# Mutating a nanobody against a bacterial Nudix protein

The target is a bacterial Nudix hydrolase domain-containing protein.

Target sequence: MSRENWRNLIHKNKTYLPAFRYCPLCGTQLTYTKTFPPRPKCENCGFIQYVNPTVGVAVIILQNNKILLGKRCKEPFKDHWCIPCGHVEWGEDVREAAKREFKEETGLEVEIEKVFDVHSNFHHPLKLTVGIWFWGRIVGGKLQAGDDLSEVDFFDIYNLPQPMAFPTDIIVIENIKNRRGEGCHEDAFSRRVGG

Starting nanobody, numbered sequentially along its chain: QVQLVESGGGLVQAGGSLRLSCAASGSISDNNVMGWYRQAPGKQRELVATISNRGKTKYADSVKGRFTISRDNAKNTVYLQMNSLKPEDTAVYYCRHAEQVGSSVFDYWGQGTQVTVSS

Every structure and binding outcome here is a computer prediction, and none is a measurement.

Step 1. Q: Binder R54 grazes target N44, C45 and G46, while K56 rests on target N44 and A98 on target L25. What comes of R to M at position 54, K to N at position 56 and A to I at position 98?
A: The variant underperforms in silico, so the starting design remains the baseline. It has no reliable modelled placement to explain why.

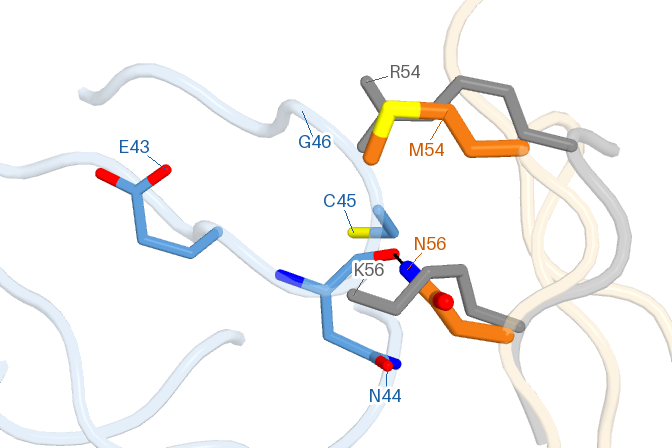
R to M at position 54 and K to N at position 56 near target N44 and C45, with old side chains gray, new ones orange and target residues blue. Each close-up shows one of several predicted models, with close polar atoms joined by dashes; the description keeps to bonds found in a majority of the models.

Step 2. Q: Binder V33 sits against target L25, C26 and C45, while N53 has no steady partner. How do V to I at position 33 and N to I at position 53 fare?
A: They come out behind in the prediction. The placement is uncertain, but position 33 may lack room for another carbon.

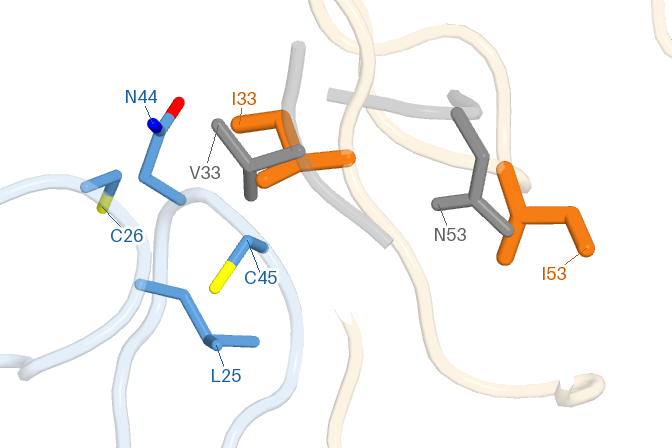
V to I at position 33 and N to I at position 53, with target L25, C26 and C45.

Step 3. Q: What about V to A at position 33, against that same patch, with R to G at position 54, beside target N44?
A: The pair underperforms in silico. No dependable structure emerges, though alanine may leave valine's space partly empty.

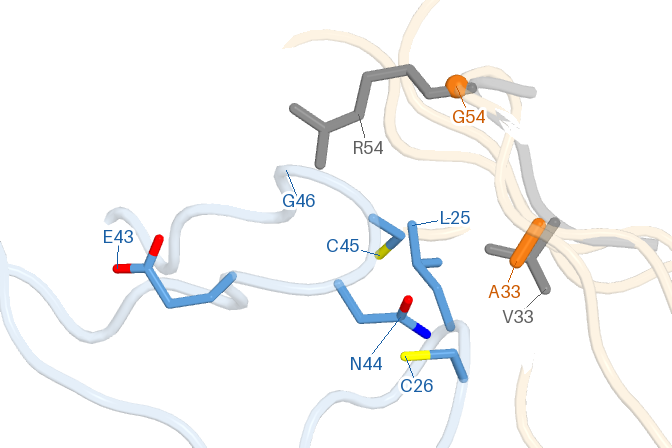
V to A at position 33 and R to G at position 54, with target L25, N44 and C45.

Step 4. Q: Binder K58 hydrogen-bonds to the target's G27 backbone, while T50 and G102 brush target C26 and Y50, respectively. What follows T to I at position 50, K to N at position 58 and G to E at position 102?
A: In the prediction, this comes out behind. Without a trustworthy placement, the cause stays open.

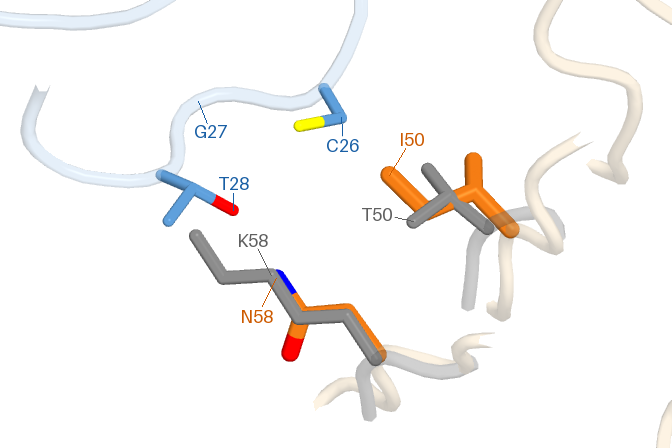
K to N at position 58 and T to I at position 50, with target C26 and G27.

Step 5. Q: Binder N31 skims target L25 and C45 through F47, N32 lacks steady contact, and E99 grazes target L25. What do N to I at position 31, N to S at position 32 and E to Q at position 99 do?
A: They outperform in silico and enter the baseline. I31 settles on target G46, and binder K58 shifts its backbone bond from target G27 to C26. Nonpolar packing from CDR1 may help, though no mutation is isolated.

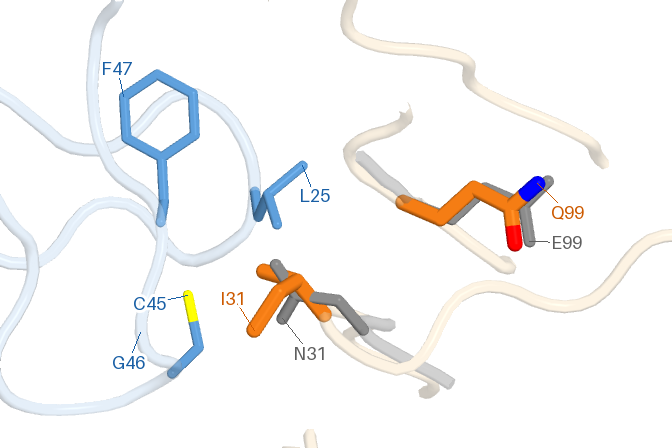
N to I at position 31 and E to Q at position 99, with target L25 and G46.

Step 6. Q: In CDR3, A98 meets target L25, V105 meets target L25 and F47, and F106 brushes target W90. How do A to I at position 98, V to Y at position 105 and F to A at position 106 compare?
A: They underperform the baseline in silico. I98 keeps its partner, Y105 trades target F47 for P24, and binder R96 loses its bonds to target P24 and L25. Tyrosine may fit this nonpolar patch less neatly than valine.

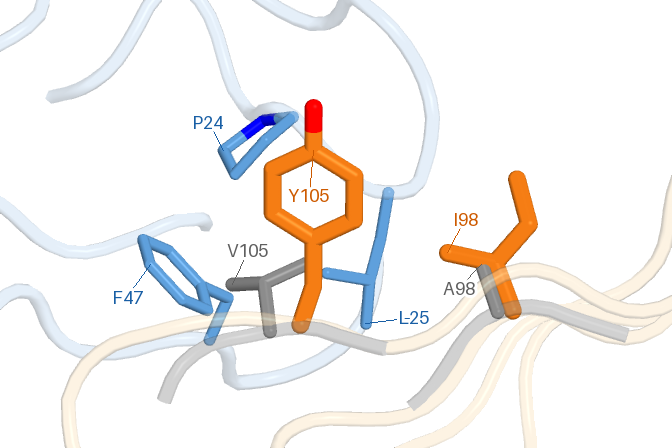
V to Y at position 105 and A to I at position 98, with target P24, L25 and F47.

Step 7. Q: In CDR2, R54 now leans on target C45, while K56 lies against target N44 and bonds to the target's E43 backbone. What happens with R to K at position 54 and K to N at position 56?
A: This design comes out ahead in the prediction and becomes the baseline. K54 has no steady contact, and N56 hydrogen-bonds to the target's N44 backbone. A short amide may suit this loop, something the other mutations in step 1 could have masked.

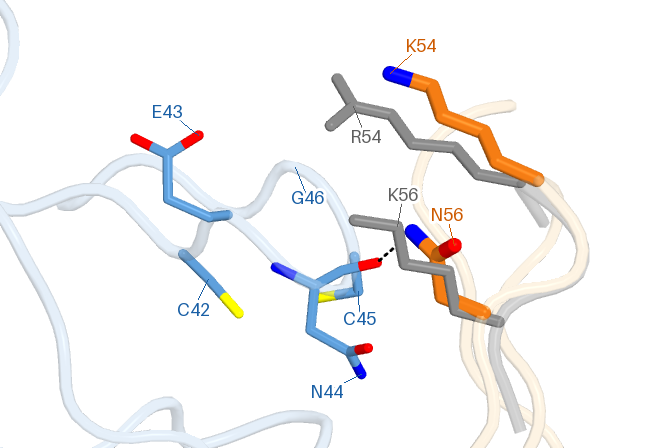
K to N at position 56 and R to K at position 54, with target E43, N44 and C45.

Step 8. Q: Binder V33 touches target L25, C26 and C45, and N56 bonds to target N44. Where do V to L at position 33 and N to K at position 56 lead?
A: The variant comes out far behind in the prediction. L33 retains only target C26, and K56 regains its earlier contacts. Binder S52, K58 and R96 each lose a backbone bond, suggesting that the longer leucine pushes the surfaces out of register.

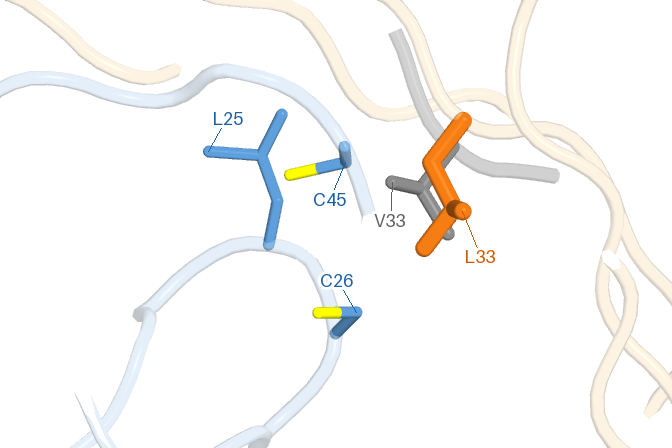
V to L at position 33, with target L25, C26 and C45.

Step 9. Q: Binder I31 covers target G46, R96 bonds to the target backbone at P24 and L25, and Q100 engages target F47 and I48. What of I to H at position 31, R to L at position 96 and Q to V at position 100?
A: They underperform heavily in silico. No reliable complex emerges, but leucine and valine side chains cannot hydrogen-bond, which may contribute.

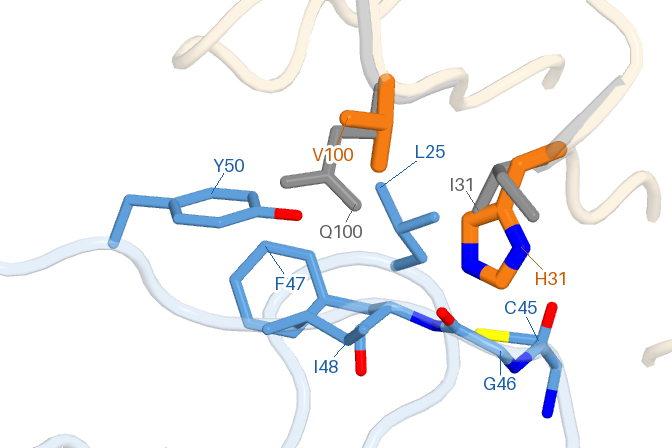
I to H at position 31 and Q to V at position 100, overlaid on the baseline's pose near target G46, F47 and I48.

Step 10. Q: Binder I31 and N56 contact target G46 and N44, respectively, while D107 has no steady partner. What results from I to S at position 31, N to K at position 56 and D to E at position 107?
A: The prediction is about level, and the baseline stays. S31 only grazes target L25, K56 bonds to target E43, and binder S52 loses its bond to target N44. Lysine seems tolerable here, which points to leucine as the trouble in step 8.

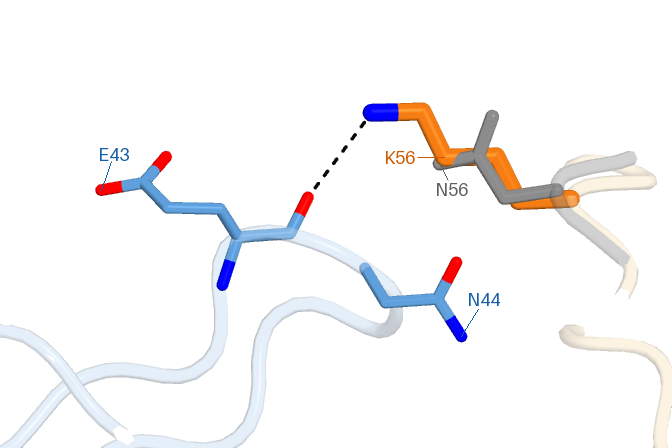
N to K at position 56, with target E43 and N44.

Step 11. Q: Binder K58 bonds to the target's C26 backbone, while Q100 lies on target F47 and bonds to the target's I48 backbone. How do K to T at position 58 and Q to L at position 100 fare?
A: They come out far behind in the prediction. L100 still meets target F47, but both bonds vanish, as does binder S52's bond to target N44. Packing alone apparently cannot replace these polar anchors.

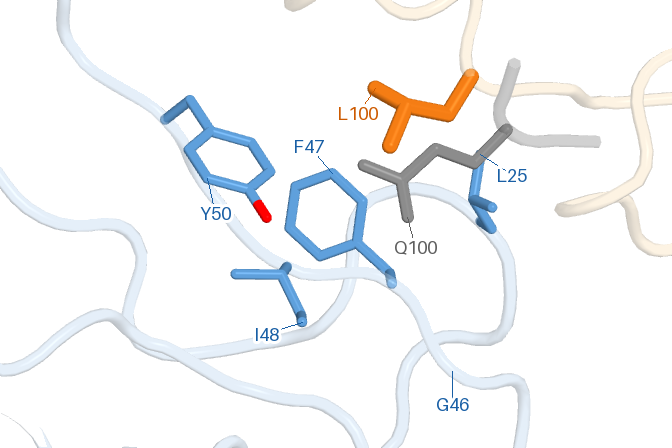
Q to L at position 100, with target F47 and I48.

Step 12. Q: Binder S52 bonds to target N44 and touches C45, while Q99 and S104 skim target L25 and W90, respectively. What follows S to R at position 52, Q to I at position 99 and S to V at position 104?
A: In silico, the design underperforms by a wide margin. R52 keeps serine's contacts and V104 presses on target W90, but binder N56 and K58 lose their backbone bonds. Arginine may crowd its CDR2 neighbours.

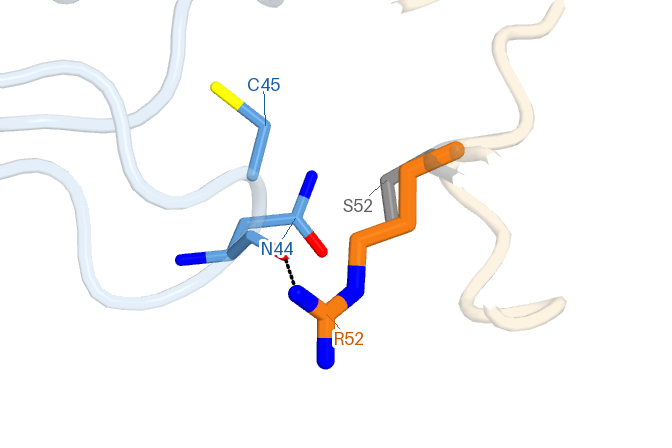
S to R at position 52, with target N44 and C45.

Step 13. Q: Binder I31 rests on target G46 and A98 on target L25, while G102 brushes target Y50. What comes of I to V at position 31, A to I at position 98 and G to W at position 102?
A: The trio outperforms in silico and joins the baseline. All three keep their partners, binder K58 gains a bond to target T28, and binder R96 loses both backbone bonds. Fuller nonpolar cover of target L25 might compensate, although I98 also appears in step 6 and cannot take sole credit.

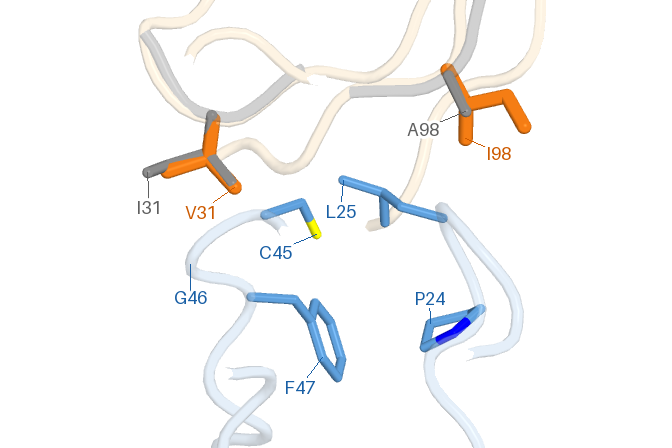
I to V at position 31 and A to I at position 98, with target L25 and G46.

Step 14. Q: Binder W102 and S104 lightly touch target Y50 and W90, respectively. What do W to V at position 102 and S to F at position 104 do?
A: The prediction puts them far behind. V102 still grazes target Y50 and F104 lies against target W90, but binder V105 loses target P24. As in step 12, reaching that tryptophan may disturb the main interface.

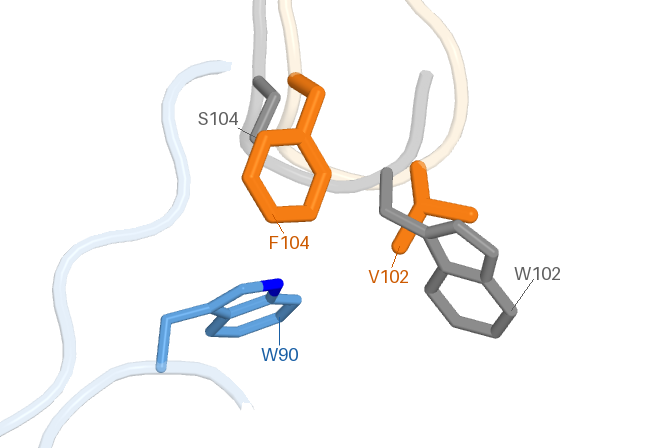
S to F at position 104 and W to V at position 102, with target W90.

Step 15. Q: Binder S52 holds target N44 and C45, K54 skims that loop, and S103 brushes target Y50 and N52. What about S to G at position 52, K to R at position 54 and S to V at position 103?
A: They underperform sharply in silico. V103 meets target Y50, but binder positions 52 and 56 lose their bonds to target N44, and K58 its bond to target T28. Serine's hydroxyl may organize this network.

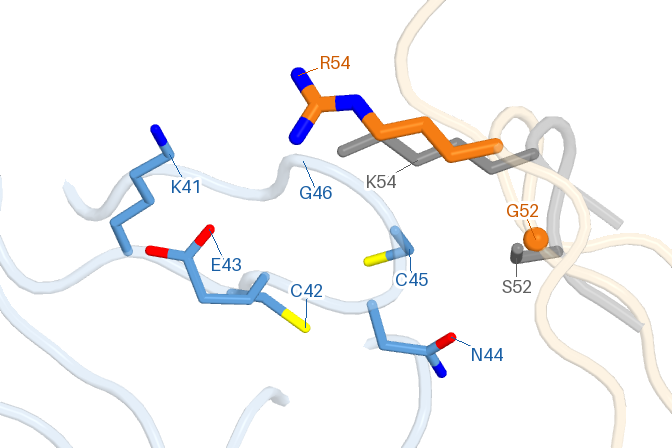
K to R at position 54 and S to G at position 52, with target E43, N44 and C45.

Step 16. Q: Binder V31 sits on target G46, and N53 grazes target C45. How do V to F at position 31 and N to Y at position 53 compare?
A: This pair comes out behind in the prediction. F31 makes only glancing contacts, Y53 makes no steady ones, and binder S52 loses its bond to target N44. The rings may be too bulky to settle here.

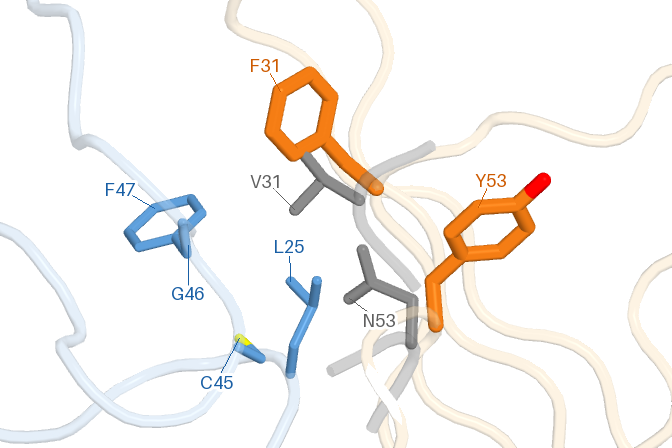
V to F at position 31 and N to Y at position 53, with target C45 and G46.

Step 17. Q: Binder S32 brushes target L25, and K54 skims target E43 through G46. What happens with S to R at position 32 and K to G at position 54?
A: The designs roughly tie in silico, so the baseline stands. R32 still just reaches target L25 and G54 has no steady contact, suggesting that both positions are peripheral.

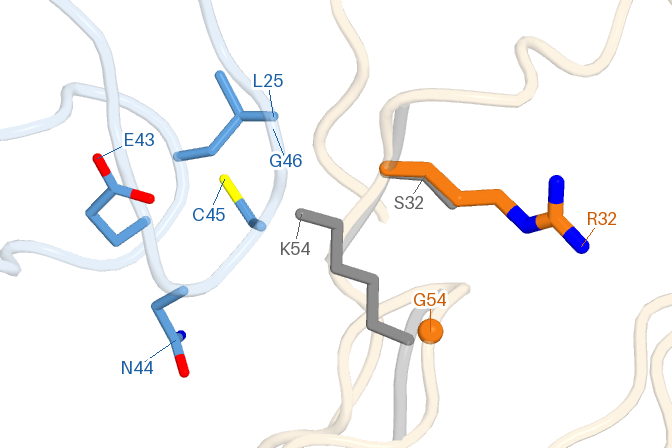
K to G at position 54 and S to R at position 32, with target L25 and N44.

Step 18. Q: Binder V31 meets target G46, and V33 meets target L25 and C45. Where do V to E at position 31 and V to H at position 33 lead?
A: The variant greatly underperforms in silico. Its placement is unresolved, but burying charged or polar groups against this largely nonpolar surface is probably costly.

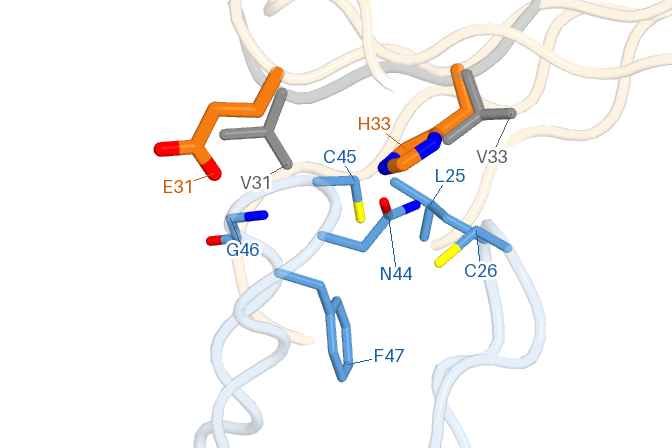
V to H at position 33 and V to E at position 31, overlaid on the baseline's pose near target L25, C45 and G46.

The best design is the baseline from step 13, which comes out far ahead of the start in the prediction and has a confidently modelled interface. Its new residues are V31, S32, K54, N56, I98, Q99 and W102.

Final sequence: QVQLVESGGGLVQAGGSLRLSCAASGSISDVSVMGWYRQAPGKQRELVATISNKGNTKYADSVKGRFTISRDNAKNTVYLQMNSLKPEDTAVYYCRHIQQVWSSVFDYWGQGTQVTVSS

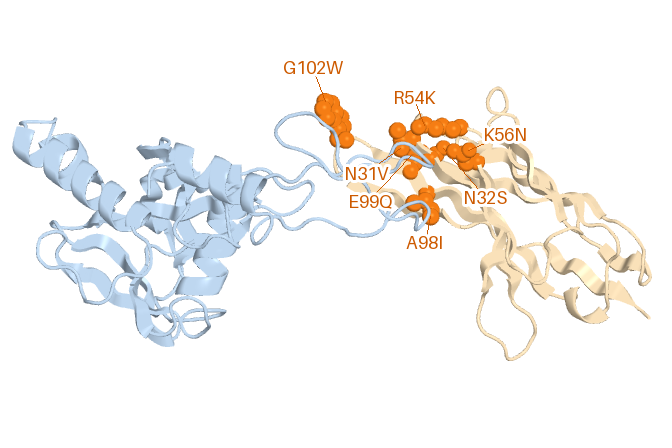
The final complex, with the target pale blue, the binder pale orange and side chains that differ from the start as orange spheres.

Against these target loops, the predictions favor aliphatic packing combined with hydrogen bonds to exposed backbone. For packing, binder V31 covers target G46, V33 fits target L25 and C45, I98 meets target L25, and V105 spans target P24, L25 and F47. For hydrogen bonds, the binder's small, polar S52 and N56 hold target N44, K58 reaches target C26 and T28, and Q100 bonds to target I48 while lying on target F47.

Binder positions 32 and 54 appear tolerant. The predictions disfavor designs that replace V33, put a ring or negative charge at position 31, enlarge or remove the side chain of S52, strip the hydrogen bonds from positions 58 and 100, or add nonpolar bulk at position 104. Since the mutations always come in groups, each of these preferences is an inference.